Changing an antibody against glycine cleavage system H protein

The surface this antibody covers is made of strand segments, the loops beside them and a short helical stretch. It is rich in glutamates, with small hydrophobic patches, an exposed tyrosine and a lysine among them. It belongs to the glycine cleavage system H protein of Methylacidiphilum infernorum, and the binder is an Fv, a pair of heavy and light variable domains. Every structure and outcome here is computed, and none rests on a binding measurement.

The target sequence: MNIPSDRLYTDTHEWVNVSGDVATVGITEHAQRELSDIVYIELPKVGERFNQKAVVGVVESVKAASDLYAPVSGEILAVNTQLVEQPSLINSNPYGEGWIFKMKMTNPDELSSLKDAEAYQELLQDKE

The starting design: VH: EVQLVESGGGLVRPGRSLRLSCTVSGFNFRIPPISWVRQAPGKGLEWISFIDNKARSDTKEYAASVKGRFTISRDDSKNIAYLQMNSLKTEDTAVYYCTRLMVLRYNGERTFIPAVWGQGTTVTVSS VL: DIQMTQSPSSLSASVGDRVTITCRTSQDINDFLAWYQQKPGKAPKLLIFDASTLKTGVPSRFSGSGSGTVFTLTISSLQPEDFAAYYCQQYYSTPLTFGQGTRLEIK

Predicted complex (target, then binder):
Amino acid sequence: MNIPSDRLYTDTHEWVNVSGDVATVGITEHAQRELSDIVYIELPKVGERFNQKAVVGVVESVKAASDLYAPVSGEILAVNTQLVEQPSLINSNPYGEGWIFKMKMTNPDELSSLKDAEAYQELLQDKE
Amino acid sequence: EVQLVESGGGLVRPGRSLRLSCTVSGFNFRIPPISWVRQAPGKGLEWISFIDNKARSDTKEYAASVKGRFTISRDDSKNIAYLQMNSLKTEDTAVYYCTRLMVLRYNGERTFIPAVWGQGTTVTVSS
Amino acid sequence: DIQMTQSPSSLSASVGDRVTITCRTSQDINDFLAWYQQKPGKAPKLLIFDASTLKTGVPSRFSGSGSGTVFTLTISSLQPEDFAAYYCQQYYSTPLTFGQGTRLEIK
């Protein structure tokens, strides 16, 4: 299972890659495997503000629909519109081209509540 | 990649019916939210109908110009959306486009933007 | 219904020109505005949404601005493939409505 060490993770299987005050967010390889083929996505509107853990969108696969949560409080800066036409990028490249949205963080201290790669790997193993 | 292909257009007389199909490429599964937009010859674009996905109970909307005459529906198992057009009028003559909507979430609500368009199918209503 | 009025209705321009198309709305629509390009015999293609956000793959010479009731589409250096019809469209409320279109011709 690929879990890059250069980013942070949520209990709901979002990854967060931070550069300055900007968080780039997607779902993990584990999440995309559990969902199977992604066929549809609902994206947050650019400029919309969310509190940490609020629902920002929906990822839908052939198996299920899953809510997408904000990993930190902030304002949406960008969304990956390629996923409207090619949602399977989330399956094939979850940590790169499969990114979903970017946020300007309003409370960077919230990053301390997220898991690093080792802690996230323990989360997956403790779930059996 | 998502592709949409419309079919079922043709020449019909006023008062008759026609059913358009929109085939959505991809898995045999749940069709995303779909809208129909038409364009009369030499004219601009007119939105005419919308159907939400299965998770939203296939909620439907219609433009006033077609409400009561047109019915949007879908069959997810076939990856097809339909536009049943009854009581056709000459002013219904147009190219009919099926569109996949980009859905953006704003303030607890959803907004819908025609983002991916099919090539269109031509309907001519003429005596 | 929200009325959308584009200006100009048509214009002629040369390759390399900067062109601006304006869309005015009958009520405040915040930034819920999209721009489309349509070439003859082809389906419309989404260029810009939320007034100023470029769809992935759209060339950076296209830009959008505005909010409320006045919006602009700008092409900073016109290319031969840009000669087409352009439409604005609001998605603030149903029914979704389009502008009447602007035809951009080569001169």

Binder residues carry H: for the heavy chain or L: for the light chain, and residues without a prefix belong to the target. Numbering runs sequentially along each chain and follows no antibody scheme. At the start, CDR-H3 lies along the target from Tyr40 to Glu48, CDR-H1 sits near Val39 and Glu60, and the light chain meets Lys45 and the helix around Thr81. Each step alters the incumbent, the best design so far, and is compared with it.

The first step, H:Phe29Leu in CDR-H1, leaves predicted affinity about the same. The phenylalanine rests against Val39, Glu60, Ser61 and Val62, whereas the smaller leucine finds no lasting partner. Losing all this at no evident cost suggests that the ring contributes little. The starting design remains the incumbent.

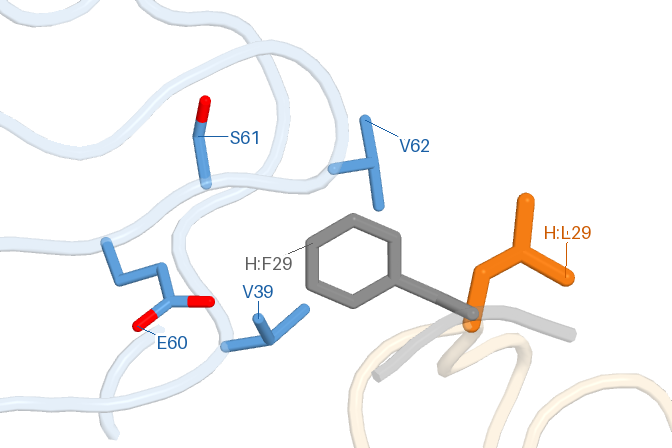
H:Phe29Leu near Val39, Glu60, Ser61 and Val62, with the old side chain in gray, the new one in orange and target residues in blue. The close-ups each come from a single predicted structure, whose polar contacts are dashed; the text follows the consensus of the predictions, so the two can differ.

H:Leu104Ile, in CDR-H3, is predicted to strengthen binding. Both side chains lie against Leu43 and Lys45, so the contacts do not explain the gain. Isoleucine branches closer to the backbone and tends to favor extended conformations, which may suit a residue whose two neighbors hydrogen-bond to the target's main chain. The change is carried forward.

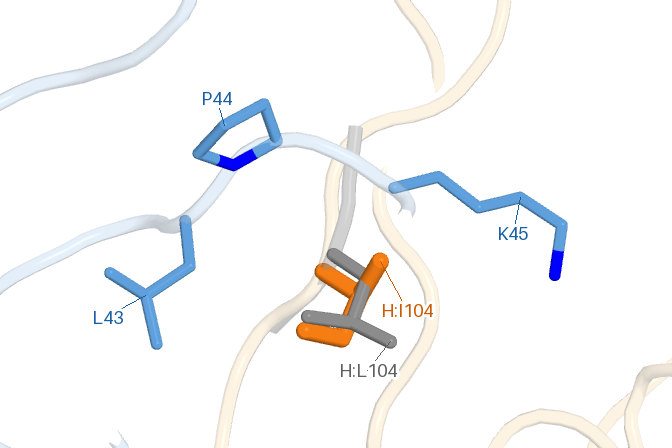
H:Leu104Ile with Leu43, Pro44 and Lys45.

With L:Asp50Trp in CDR-L2, the design ranks worse. The aspartate forms a salt bridge with Lys45, while tryptophan can only lean on that lysine, and H:Ile104 also loses touch with Leu43. A large ring seems a poor exchange for a complementary charge, and the aspartate stays.

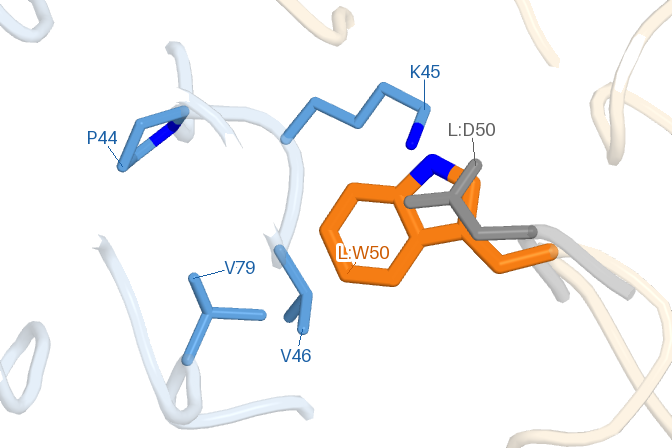
L:Asp50Trp beside Pro44, Lys45, Val46 and Val79.

The next step pairs H:Ile104Phe with L:Thr53Asp in CDR-L2, and predicted affinity falls sharply. Phenylalanine keeps the contact with Leu43 but trades Lys45 for Pro44. The new aspartate settles against Val46, which the threonine only grazes. The ring may be too bulky, or a charge may be unwelcome beside a valine, but this step cannot separate the two. Neither change is kept.

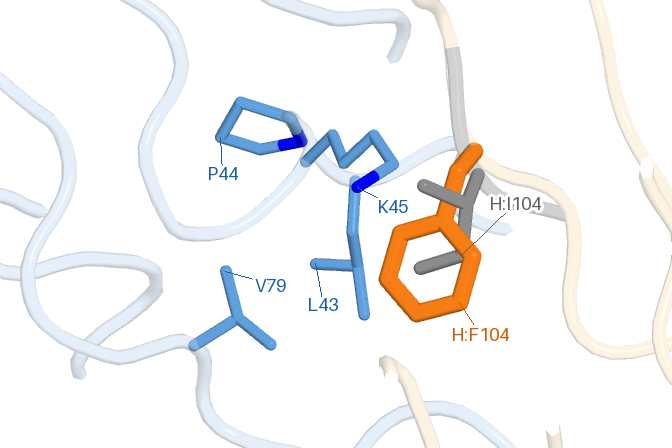
H:Ile104Phe with Leu43, Pro44, Lys45 and Val79.

H:Arg30Ile, in CDR-H1, ranks about level with the incumbent. Arginine touches Val39 and makes a salt bridge with Glu60, whereas isoleucine gives up the glutamate and sits against Val39 and Val62. Hydrophobic contact may make up for the lost ion pair, or the pair may be worth little to begin with. The arginine remains.

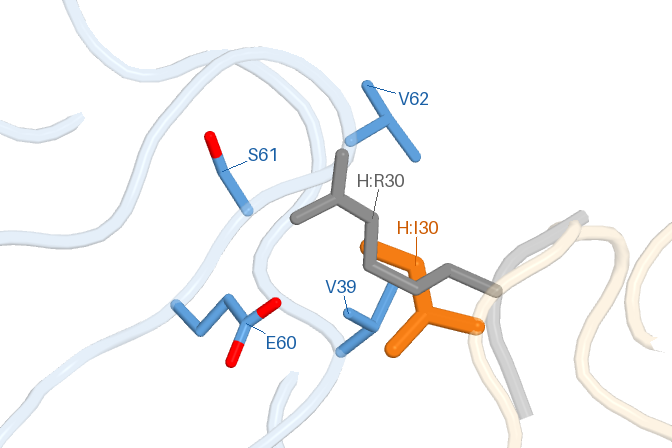
H:Arg30Ile near Val39, Glu60, Ser61 and Val62.

Back in CDR-H3, H:Arg110Gly is far inferior by the score. The arginine donates a hydrogen bond to Tyr40 and forms a salt bridge with Glu42. Glycine can do neither, and it may also make the loop more flexible. The variant cannot be placed on the target with confidence, so these explanations are inferred from the incumbent, which stands.

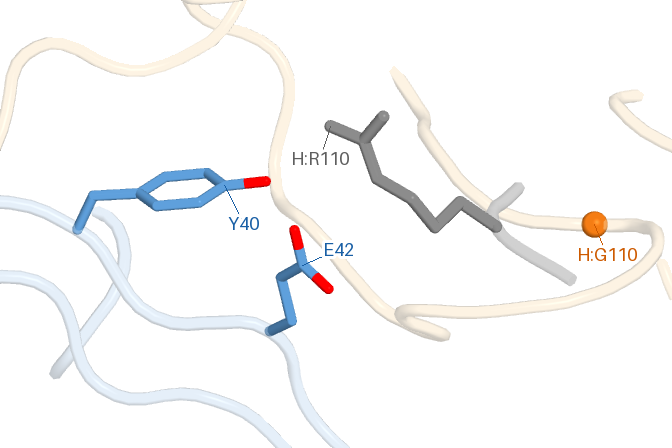
H:Arg110Gly, laid onto the earlier design's pose, with Tyr40 and Glu42.

H:Arg105Gln, in the same loop, is predicted to weaken binding greatly. This arginine lies against Glu42 and Gly57, pairs its charge with Glu42, and makes backbone hydrogen bonds with Leu43 and Lys45. Glutamine could in principle keep the backbone bonds, but it is shorter and neutral. The missing charge is a plausible cause, though the variant's position is too uncertain to show what survives. The change is dropped.

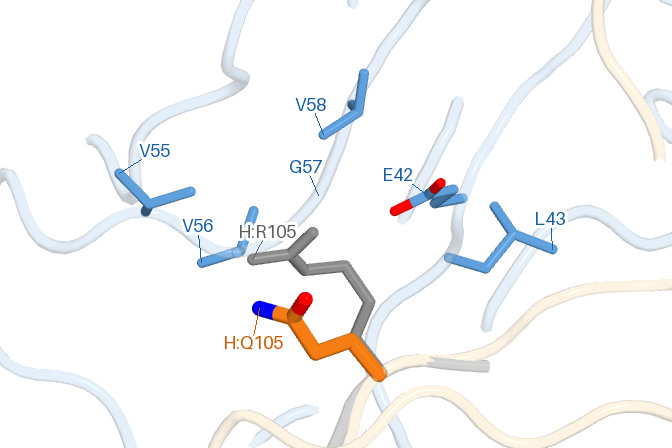
H:Arg105Gln, laid onto the earlier design's pose, with Glu42, Leu43 and Val55 through Val58.

After H:Ile104Thr, the modelled interaction gets much weaker. Isoleucine covers Leu43 and Lys45, while the threonine variant yields no reliable arrangement to inspect. Threonine also branches near the backbone, but it is smaller and carries a hydroxyl. Branching alone therefore seems insufficient, and the position probably needs hydrophobic bulk as well. Isoleucine stays.

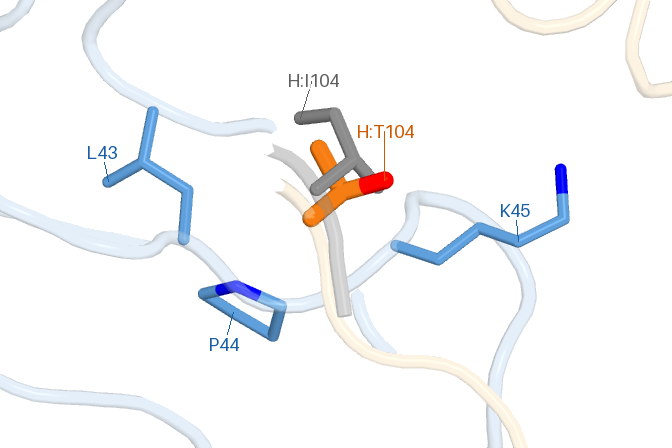
H:Ile104Thr with Leu43, Pro44 and Lys45.

Together, H:Val103Leu in CDR-H3 and L:Asp50Thr rank worse. Leucine reproduces the valine's contacts with Tyr40 and Glu42 and its backbone hydrogen bond with Leu43. Threonine touches Lys45 without the salt bridge, and elsewhere H:Asn53 gains a hydrogen bond to Tyr40. The lost ion pair is the likelier culprit, given the tryptophan result, although the leucine may share the blame. Both changes are set aside.

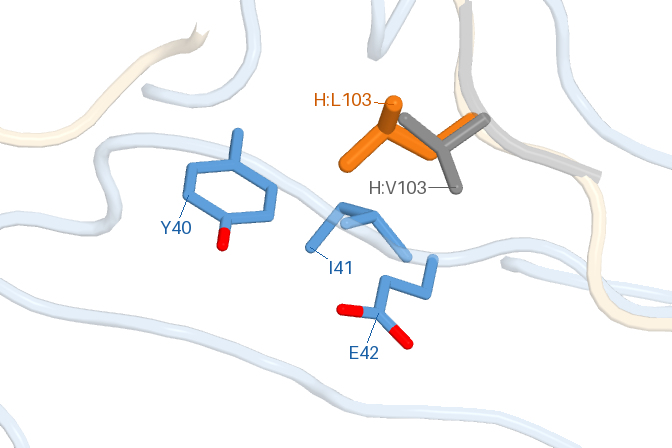
H:Val103Leu beside Tyr40, Ile41 and Glu42.

L:Phe32Tyr, in CDR-L1, makes no clear difference to predicted affinity. Phenylalanine rests on Lys45, and tyrosine only brushes it. Elsewhere, H:Phe27 picks up Val62, while H:Ile104 loses Leu43 and L:Phe49 loses Val79. The added hydroxyl finds no hydrogen-bond partner on the target, and the incumbent is unchanged.

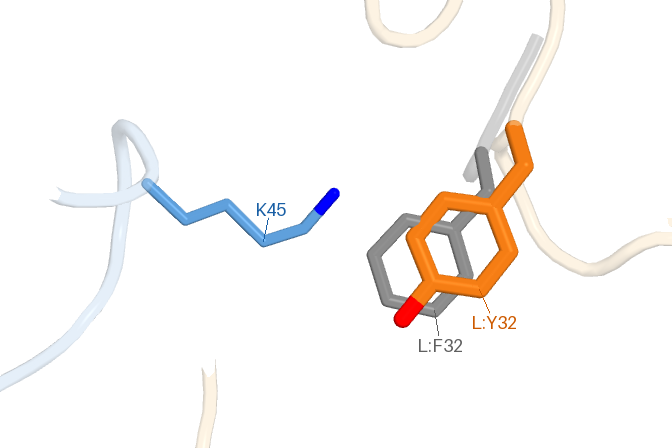
L:Phe32Tyr next to Lys45.

Predicted affinity falls steeply with H:Ile104Gln. Glutamine keeps the isoleucine's contact with Lys45 but not the one with Leu43, and a new hydrogen bond from L:Asp50 to the backbone of Val46 does not rescue it. The Leu43 contact also disappears in the previous step at no clear cost, so its loss is unlikely to be the whole story. As with threonine, the trouble may be a polar group in a spot suited to hydrocarbon. The change is discarded.

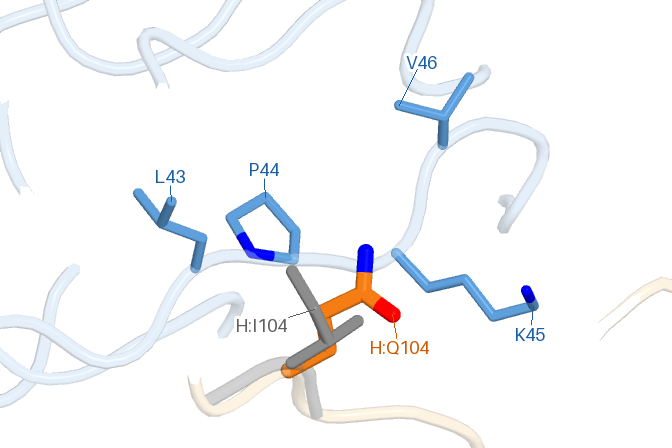
H:Ile104Gln with Leu43, Pro44, Lys45 and Val46.

With L:Lys55Tyr in CDR-L2, the modelled interaction gets stronger. The lysine's contact is a salt bridge with Glu85. Tyrosine still engages that glutamate, now through a hydrogen bond, and lays its ring against both Thr81 and Glu85. Nearby, L:Thr56 exchanges a hydrogen bond to Thr81 for close packing, and L:Phe49 loses Val79. Covering more of the helix while keeping a polar link seems to be worth more than the ion pair. This design becomes the incumbent.

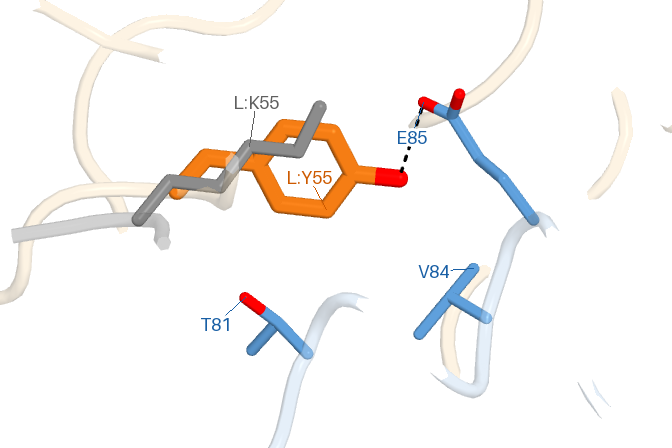
L:Lys55Tyr against Thr81, Val84 and Glu85.

H:Arg56Tyr, in CDR-H2, leaves the ranking essentially where it is. The arginine has a salt bridge with Glu42, which the tyrosine scarcely reaches. Since H:Arg105 and H:Arg110 already pair with that glutamate, another positive partner may add little. The change is not adopted.

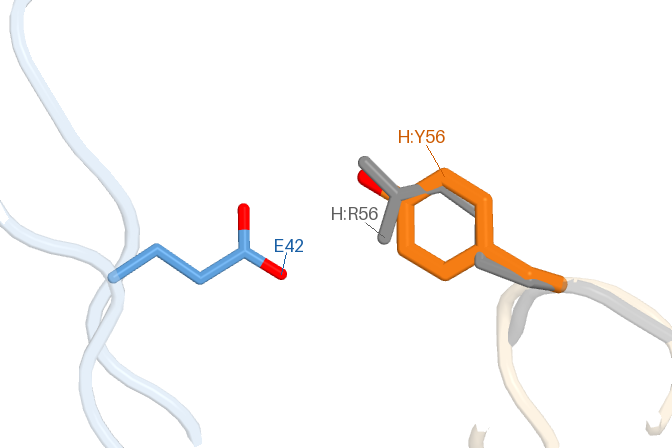
H:Arg56Tyr near Glu42.

Combining H:Arg105Tyr with L:Thr56Gln in CDR-L2 gives a design that ranks far worse. Tyrosine preserves the backbone bonds with Leu43 and Lys45 and lies against Val55, Val56 and Gly57, but the salt bridge with Glu42 is gone, as is the hydrogen bond from H:Arg110 to Tyr40. Glutamine keeps the threonine's contacts with Thr81 and Gln82 and adds a hydrogen bond to Glu85, while L:Tyr55 gains Val84. Suspicion falls on the lost arginine, though a paired change cannot prove it. Neither is retained.

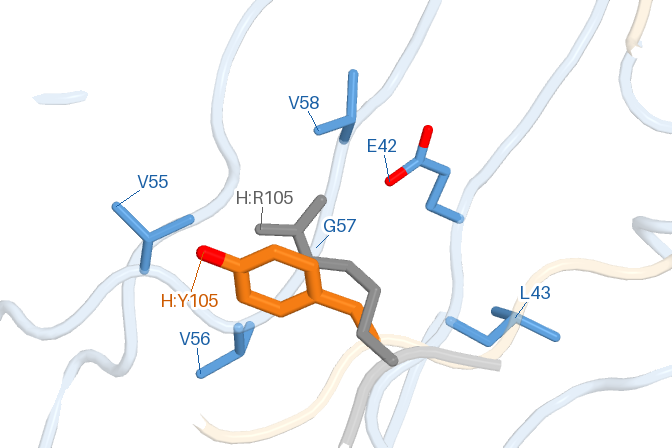
H:Arg105Tyr with Glu42, Leu43 and Val55 through Val58.

H:Met102Leu in CDR-H3, made together with L:Thr53Asn, is superior by the score. Leucine touches Thr81 and Val84 just as methionine does, and asparagine rests against Val46, where the threonine has no consistent contact. The less flexible leucine may fit the helix more economically, or the added contact with Val46 may help. Neither change is tested alone, so the credit belongs to the pair, and both join the incumbent.

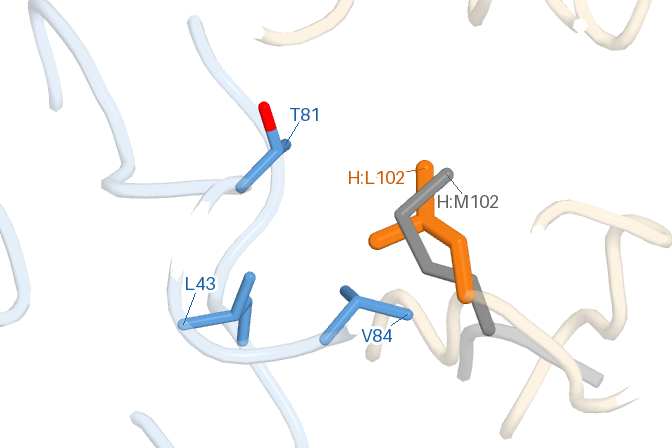
H:Met102Leu near Leu43, Thr81 and Val84.

Made on its own, H:Arg105Tyr is predicted to weaken binding by a wide margin. Once again the backbone bonds survive and the ring meets Val55, Val56 and Gly57, while the salt bridge with Glu42 disappears. H:Arg30 also loses a hydrogen bond to the backbone of Val62. The tyrosine is thus enough to cause a large drop. Taken with the glutamine result, this suggests that the position needs a positive charge that can reach Glu42, and the arginine stays.

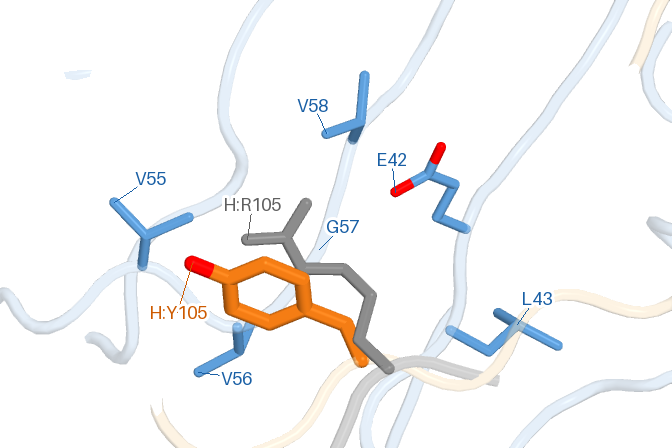
H:Arg105Tyr alongside Glu42, Leu43 and Val55 through Val58.

When H:Leu101Ile and H:Tyr106Arg are made together in CDR-H3, predicted affinity falls a long way. Leucine and isoleucine both just skim Val84. The tyrosine lies against Lys45 and Glu48, but the arginine loses Glu48 and brings its positive charge close to Lys45. That lysine also loses its packing with L:Phe32 and gains some with L:Asp50. Repulsion is a reasonable explanation, although the isoleucine could also disturb the loop. Both changes are dropped.

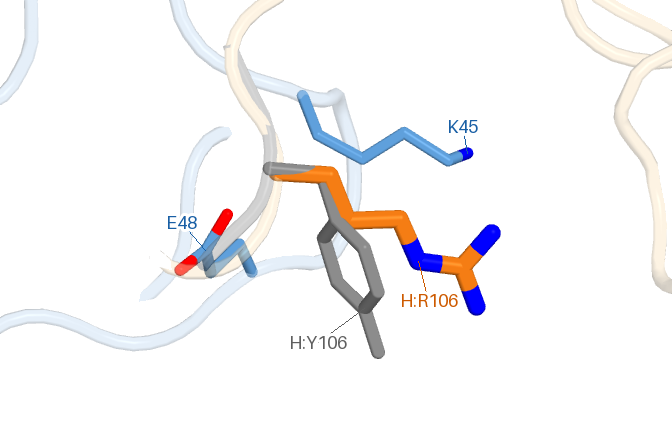
H:Tyr106Arg beside Lys45 and Glu48.

The best design overall carries H:Met102Leu, H:Leu104Ile, L:Thr53Asn and L:Lys55Tyr. It ranks far better than the starting design, and its interface is predicted with confidence.

The final design: VH: EVQLVESGGGLVRPGRSLRLSCTVSGFNFRIPPISWVRQAPGKGLEWISFIDNKARSDTKEYAASVKGRFTISRDDSKNIAYLQMNSLKTEDTAVYYCTRLLVIRYNGERTFIPAVWGQGTTVTVSS VL: DIQMTQSPSSLSASVGDRVTITCRTSQDINDFLAWYQQKPGKAPKLLIFDASNLYTGVPSRFSGSGSGTVFTLTISSLQPEDFAAYYCQQYYSTPLTFGQGTRLEIK

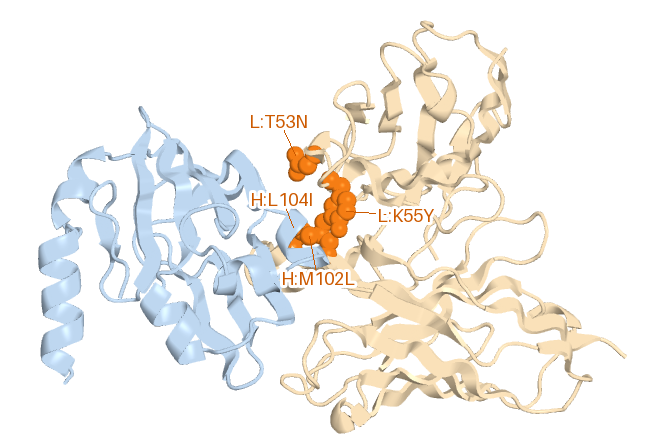
The whole final complex, with the target in pale blue, the binder in pale orange and the side chains that differ from the start as orange spheres.

The predictions favor a binder whose CDR-H3 pairs with the target's backbone at Leu43 and Lys45 and presents two arginines, H:Arg105 and H:Arg110, to Glu42. Between the backbone-bonding residues, H:104 does best with a medium-sized aliphatic side chain, isoleucine ahead of leucine. Around Lys45, the favored designs keep the negative charge of L:Asp50 and the ring of H:Tyr106. On the helix, they prefer a tyrosine at L:55 that covers Thr81 and hydrogen-bonds to Glu85, and leucine at H:102 with asparagine at L:53 helps as a pair.

The predictions argue against replacing either arginine with the neutral residues tried, putting a polar side chain at H:104, or giving up the aspartate beside Lys45. With less certainty, since the evidence comes from paired changes, they also disfavor a bulky ring at H:104 and a positive charge at H:106. H:29, H:30, H:56 and L:32 each tolerate the one substitution tried, without a predicted gain.